# Mutating a minibinder against a HicB-like antitoxin

The starting design is a 93-residue minibinder that lays two strands and a helix against its target, a HicB-like antitoxin domain-containing protein from the Patescibacteria group.

Target: MKIILLRAGGGVVTEVYNGDMAKNIQEKILKYNVVFQPESEGGYTVIVPTLRGCVTYGKTLDEAREMAIDAIGGFMECLKEDGEEIPTDEKSVVSVIGFRASNFAAV

Starting binder: MPRIKLEFDSVEEAEEGLQELFESGALKQFVKGPDESVIIEVRIRRKTPNGRIRRGGAALRFTASDLEDPESAIARARRVLAWQERRLELIEQ

Co-folded model of the target and the binder:
Amino acid sequence: MKIILLRAGGGVVTEVYNGDMAKNIQEKILKYNVVFQPESEGGYTVIVPTLRGCVTYGKTLDEAREMAIDAIGGFMECLKEDGEEIPTDEKSVVSVIGFRASNFAAV
Amino acid sequence: MPRIKLEFDSVEEAEEGLQELFESGALKQFVKGPDESVIIEVRIRRKTPNGRIRRGGAALRFTASDLEDPESAIARARRVLAWQERRLELIEQ
Repeated sequence: MKIILLRAGGGVVTEVYNGDMAKNIQEKILKYNVVFQPESEGGYTVIVPTLRGCVTYGKTLDEAREMAIDAIGGFMECLKEDGEEIPTDEKSVVSVIGFRASNFAAV
Repeated sequence: MPRIKLEFDSVEEAEEGLQELFESGALKQFVKGPDESVIIEVRIRRKTPNGRIRRGGAALRFTASDLEDPESAIARARRVLAWQERRLELIEQ
């Protein structure tokens, strides 16, 4: 694993490496709801509701899924480094509730 | 796939830093072939009222083709960072 420090603007580059996420031999599975928001210019913005500030993007839905896995992993590493509890969506229920648009307002 | 972690105090600072990074061509050293890409992880550090520091984490993937068009790359980054900023606003309450 190589670490290369770069400076960009007023920010600080903390780490550059070509490595995998930590091995996890525990049987517990952490689950997160993910929202794929299509963009008018193509691709999908990925939002993870329970991980505030965890956002990514993919040019296709498949890429967006890959990026979601990567972004969530990186975010959880940050939580761990900061000593914060890692939330999970294990008990959440997700549903889609529809309404007829003609029933509302000045349509 | 190389990953670069950047930390900023605001979305505005992040946009400026990423623009400099794209325009300088420095990211091209991490993407040598057409099938290679680099991941930029952008963290926005926010202080809560009780002094704790929270980070938002946005991840952006750039291929060699993406890096050839800095204006398009920064436009995509700004969109993602705008989502991140919106998500982080609730921390200040």

Binder strand 1 pairs with the target's N-terminal stretch, and strand 3 pairs with the backbone of target G53 and V55. Helix 4 covers the target's sheet, with salt bridges around the edges. All structures and binding changes here are predictions, not measurements. Each trial mutates the baseline, the best binder so far.

## Trial 1: E20→A + R79→H

This pair is computed to be neutral, so the baseline stays. Binder A20 loses the hydrogen bond to target G9's backbone. H79 trades salt bridges with target E39 and E41 for a hydrogen bond to E39, suggesting those bridges are replaceable.

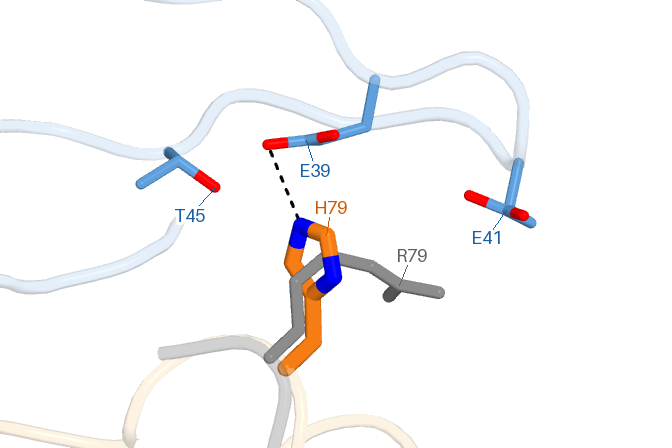
R79→H near target E39, E41 and T45, with the old side chain gray, the new one orange and target residues blue. The close-ups each come from a single predicted structure, whose polar contacts are dashed; the text goes by what most predictions agree on, which may be fewer bonds.

## Trial 2: L6→F + Q84→F

The double mutant is expected to be a weaker binder and is dropped. Binder L6 originally rests on target V13, and Q84 hydrogen-bonds to target G53's backbone. The mutant has no reliable pose. Either ring might be too bulky, but their effects cannot be separated.

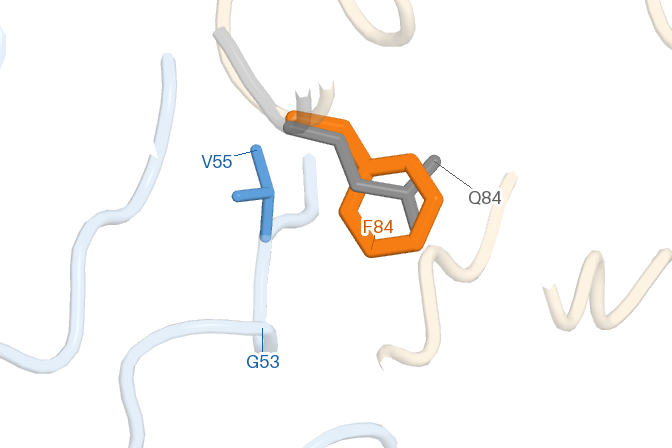
Q84→F beside target G53 and V55.

## Trial 3: I4→M

Predicted binding holds level, and the mutation is not kept. Methionine loses isoleucine's packing on target V16, and neighboring backbone bonds to target Y17 and N18 disappear. This end of strand 1 may contribute little.

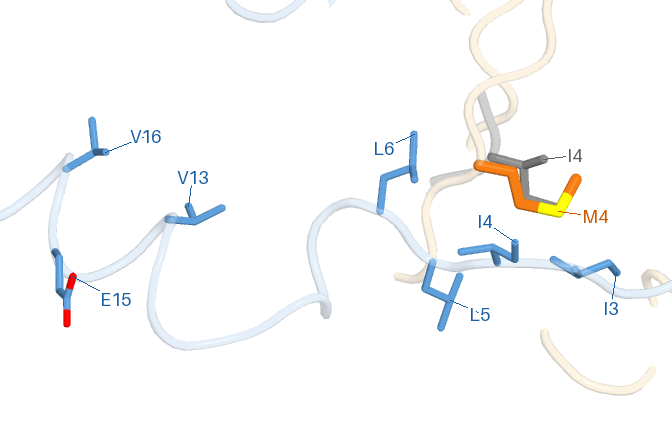
I4→M among target residues including I4, V13 and V16.

## Trial 4: R76→Q + R87→S

No real change is computed, leaving the baseline in place. Binder Q76 still lies against target Y57, without putting a positive charge near target K59. S87 gives up packing on target I47 and hydrogen-bonds to the backbone of G53 instead of P49. Gains and losses may cancel.

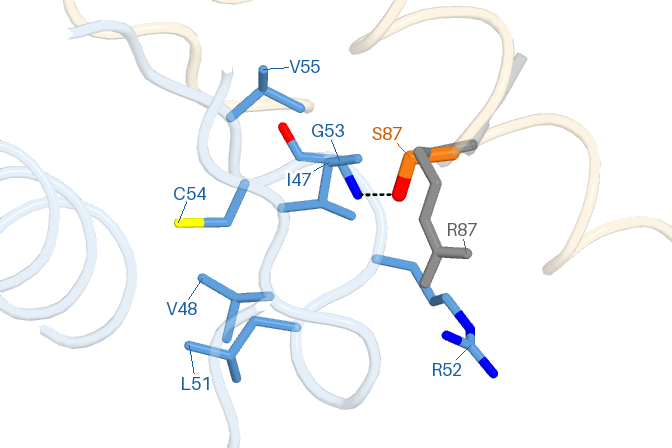
R87→S near target I47, R52 and G53.

## Trial 5: A58→Q

This mutation is computed to be unfavorable and is discarded. Binder A58 only grazes target G53 and V55, yet with glutamine no dependable pose emerges. Since both its neighbors pair with the target backbone, a longer side chain plausibly disturbs that pairing.

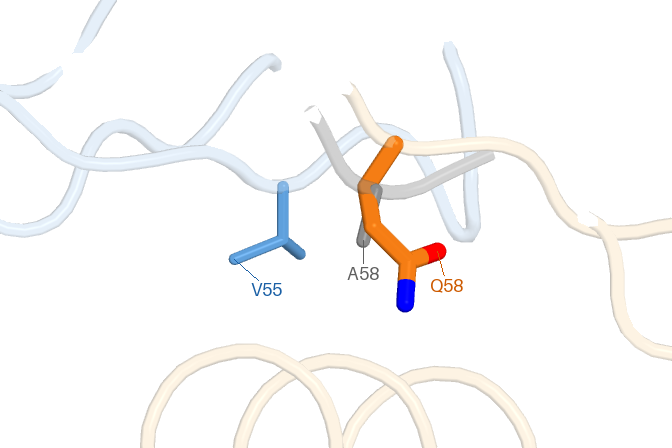
A58→Q next to target V55.

## Trial 6: D66→M + R87→E

Expected binding is about the same, so neither mutation carries forward. Binder M66 forfeits the salt bridge to target K59. E87 merely brushes target I47 and R52, while binder L90 settles against R52.

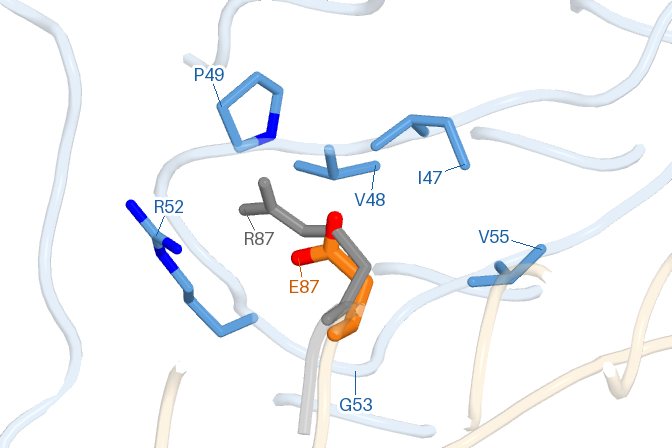
R87→E near target I47, P49 and R52.

## Trial 7: I91→E

The swap is computed to be neutral and is set aside. Glutamate turns a glancing contact with target R52 into a salt bridge, while some contacts near the binder's N-terminus fade. A charge pair at the edge may barely repay the cost of shedding water.

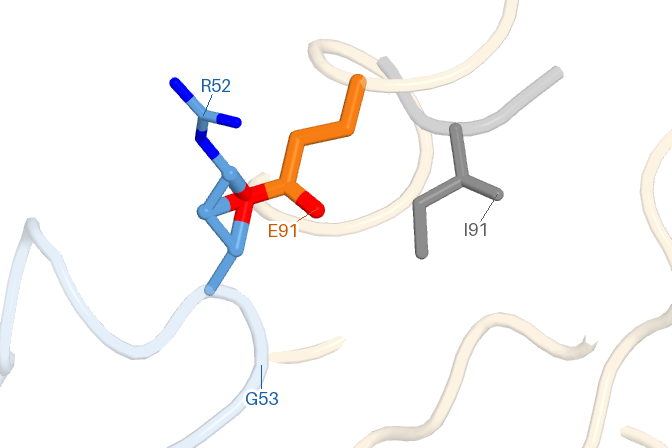
I91→E by target R52 and G53, with the old binder overlaid on the new pose.

## Trial 8: L6→A + E7→K

This variant is expected to bind much like the baseline, which stands. Binder A6 loses most of the contact with target V13. K7 keeps the backbone bond to target V12 and the packing on T14, consistent with strand pairing being largely indifferent to side-chain charge.

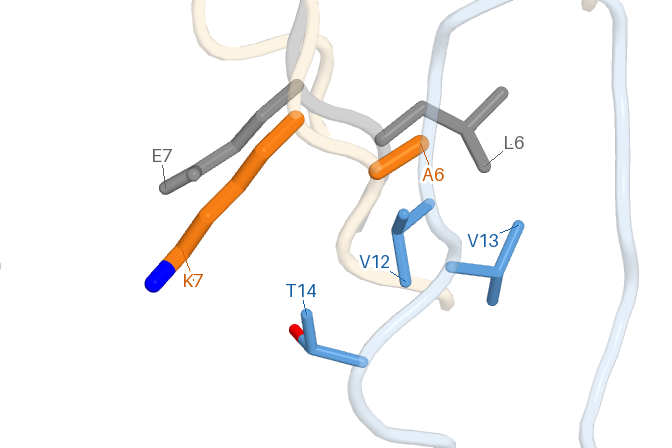
L6→A and E7→K alongside target V12, V13 and T14.

## Trial 9: R87→E + I91→L

Together these are computed to be favorable, and they enter the baseline. Binder position 87 leaves target I47 and P49 to form a salt bridge with R52, and L91 packs against that same arginine. Offering both an opposite charge and a nonpolar surface probably suits R52. Neither mutation is tested alone, and R87→E brought no net gain alongside D66→M.

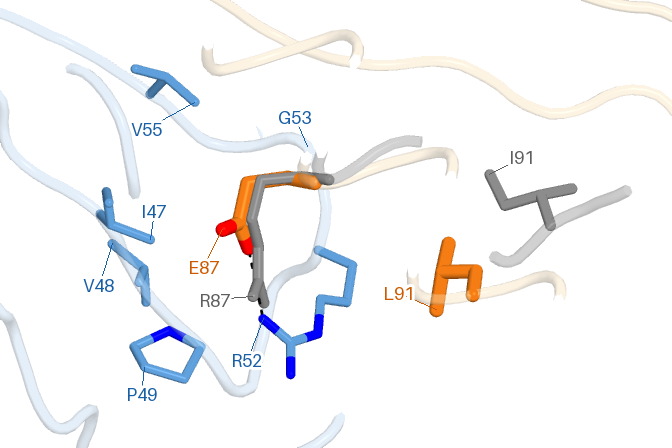
R87→E and I91→L near target I47, R52 and G53.

## Trial 10: Q84→M

The mutant is expected to be a stronger binder and becomes the baseline. Binder Q84 has already lost its hydrogen bond to target G53, so replacing it may spare an unsatisfied polar group. Methionine only skims target G53 and V55, so its own contacts don't explain the gain. Elsewhere, binder R45 and R55 gain salt bridges to target D82 and E84, respectively.

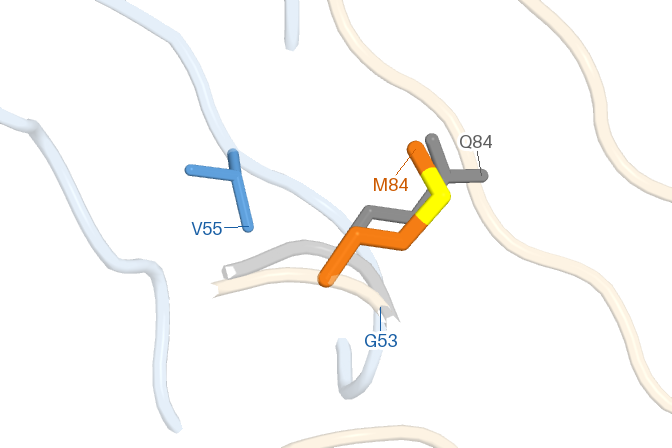
Q84→M beside target G53 and V55.

## Trial 11: G57→L

Leucine here is computed to be favorable and is kept. Binder position 57 retains its backbone bonds to target G53 and V55 and now also packs against A71, G74 and F75 on the target helix. It likely fills a nonpolar space that glycine leaves empty, adding burial without sacrificing strand pairing.

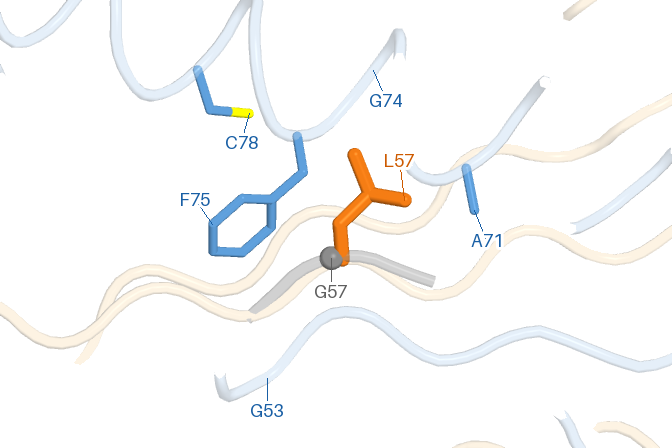
G57→L facing target A71, G74, F75 and C78.

## Trial 12: R55→N + L91→Q

Predicted binding scarcely moves, so the baseline is unchanged. Binder N55 replaces salt bridges to target D82 and E84 with a hydrogen bond to D82, but still touches F75. Q91 stays against target R52 and hydrogen-bonds to its backbone. A new bridge from binder R43 to target D82 may help compensate.

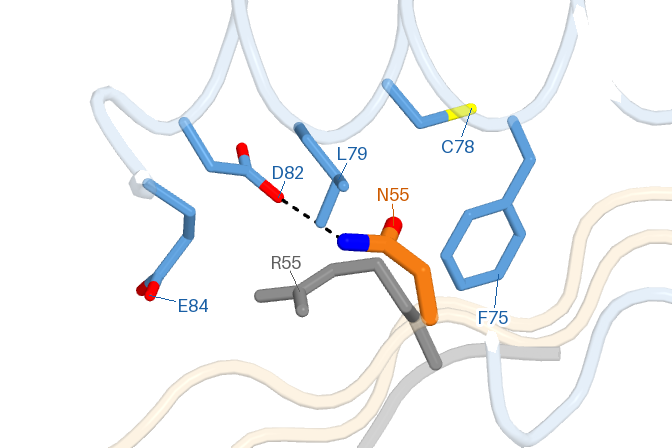
R55→N near target F75, C78, D82 and E84.

## Trial 13: W83→V

The smaller residue is computed to be neutral and is not adopted. Valine keeps contact with target T45 and V55 but loses Q37, I47 and the hydrogen bond to E39. Binder M84 now packs on target V55, perhaps making up some of the difference.

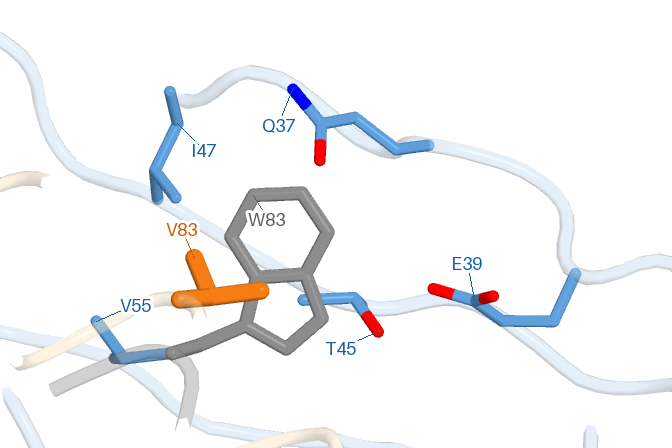
W83→V over target Q37, E39, T45, I47 and V55.

## Trial 14: E41→H + R76→L

This combination is expected to be a stronger binder and takes over as the baseline. Binder E41 hardly reaches the target, whereas H41 hydrogen-bonds to target D70, which binder R3 and I39 now also pack against. L76 keeps the contact with target Y57 and removes the like charge near K59.

Both changes make chemical sense, but neither is isolated. Trial 4 also removed the charge at binder position 76 without a net gain, so relieving repulsion may not be enough.

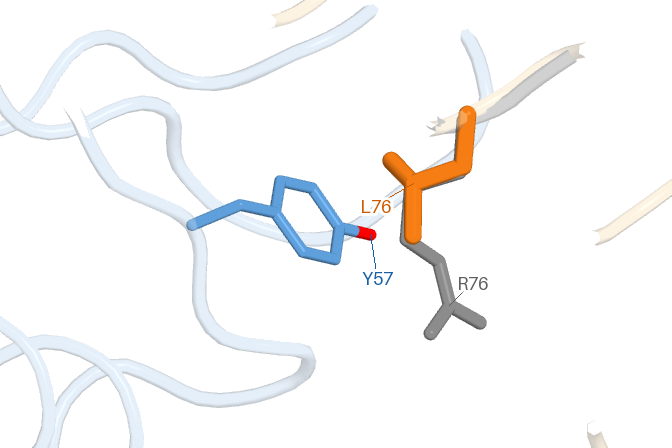
R76→L against target Y57, with the old binder overlaid on the new pose.

## Trial 15: E7→R

The computed effect is negligible, and the baseline stays. By now binder E7 has no persistent target contact. Arginine reaches target E81, but as in trial 7, an extra salt bridge seems to buy little.

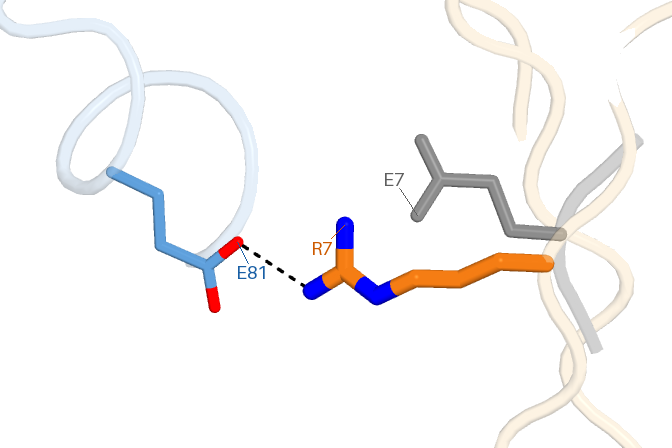
E7→R near target E81.

## Trial 16: G17→T + W83→V

Binding is expected to be essentially unchanged, and both mutations are left out. Binder position 17 makes no steady contact either way. V83 again holds target T45 and V55 while losing Q37 and E39, suggesting the full indole ring is optional.

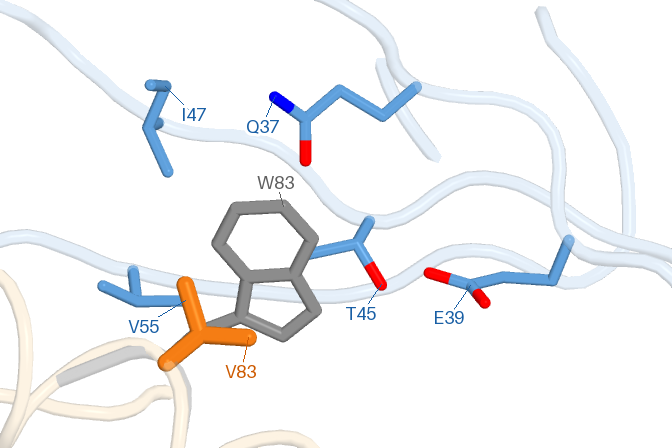
W83→V by target Q37, E39, T45 and V55.

## The resulting design

The best design comes from trial 14 and carries E41→H + G57→L + R76→L + Q84→M + R87→E + I91→L. It is expected to be a far stronger binder than the start, with a confidently modelled interface.

Final binder: MPRIKLEFDSVEEAEEGLQELFESGALKQFVKGPDESVIIHVRIRRKTPNGRIRRGLAALRFTASDLEDPESAIALARRVLAWMERELELLEQ

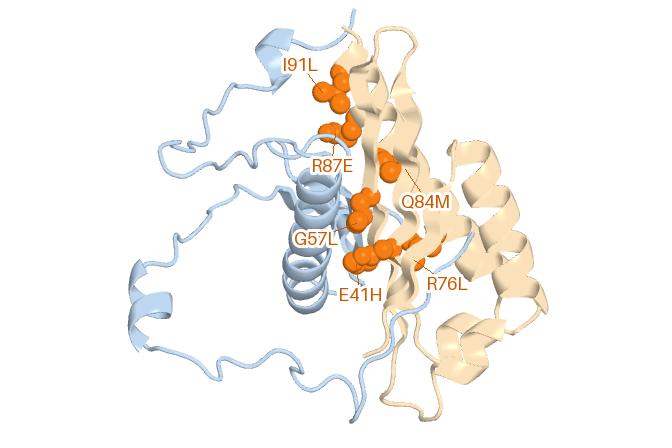
The final complex, with the target pale blue, the binder pale orange and side chains that differ from the start as orange spheres.

## What this target wants

The predictions favor backbone pairing from binder positions 57 and 59 to the target's G53–T56 edge, with leucine at 57 reaching target A71, G74 and F75. Strand 1's original pairing is absent from the final model, where binder R3 and K5 instead meet target D70 and E77.

On binder helix 4, they favor nonpolar residues at 76, 80 and 83 over target Y57, V55 and T45, and methionine at 84 beside target G53. Valine serves about as well as tryptophan at 83. Two pairs are favored as units: binder E87 with L91 around target R52, and binder H41 with L76 at target D70 and Y57.

Binder arginines 43, 45, 55 and 61 complement the target's acidic helix, though adding a lone salt bridge brings no predicted gain. The changes to avoid are glutamine at binder position 58 and the paired phenylalanines at 6 and 84.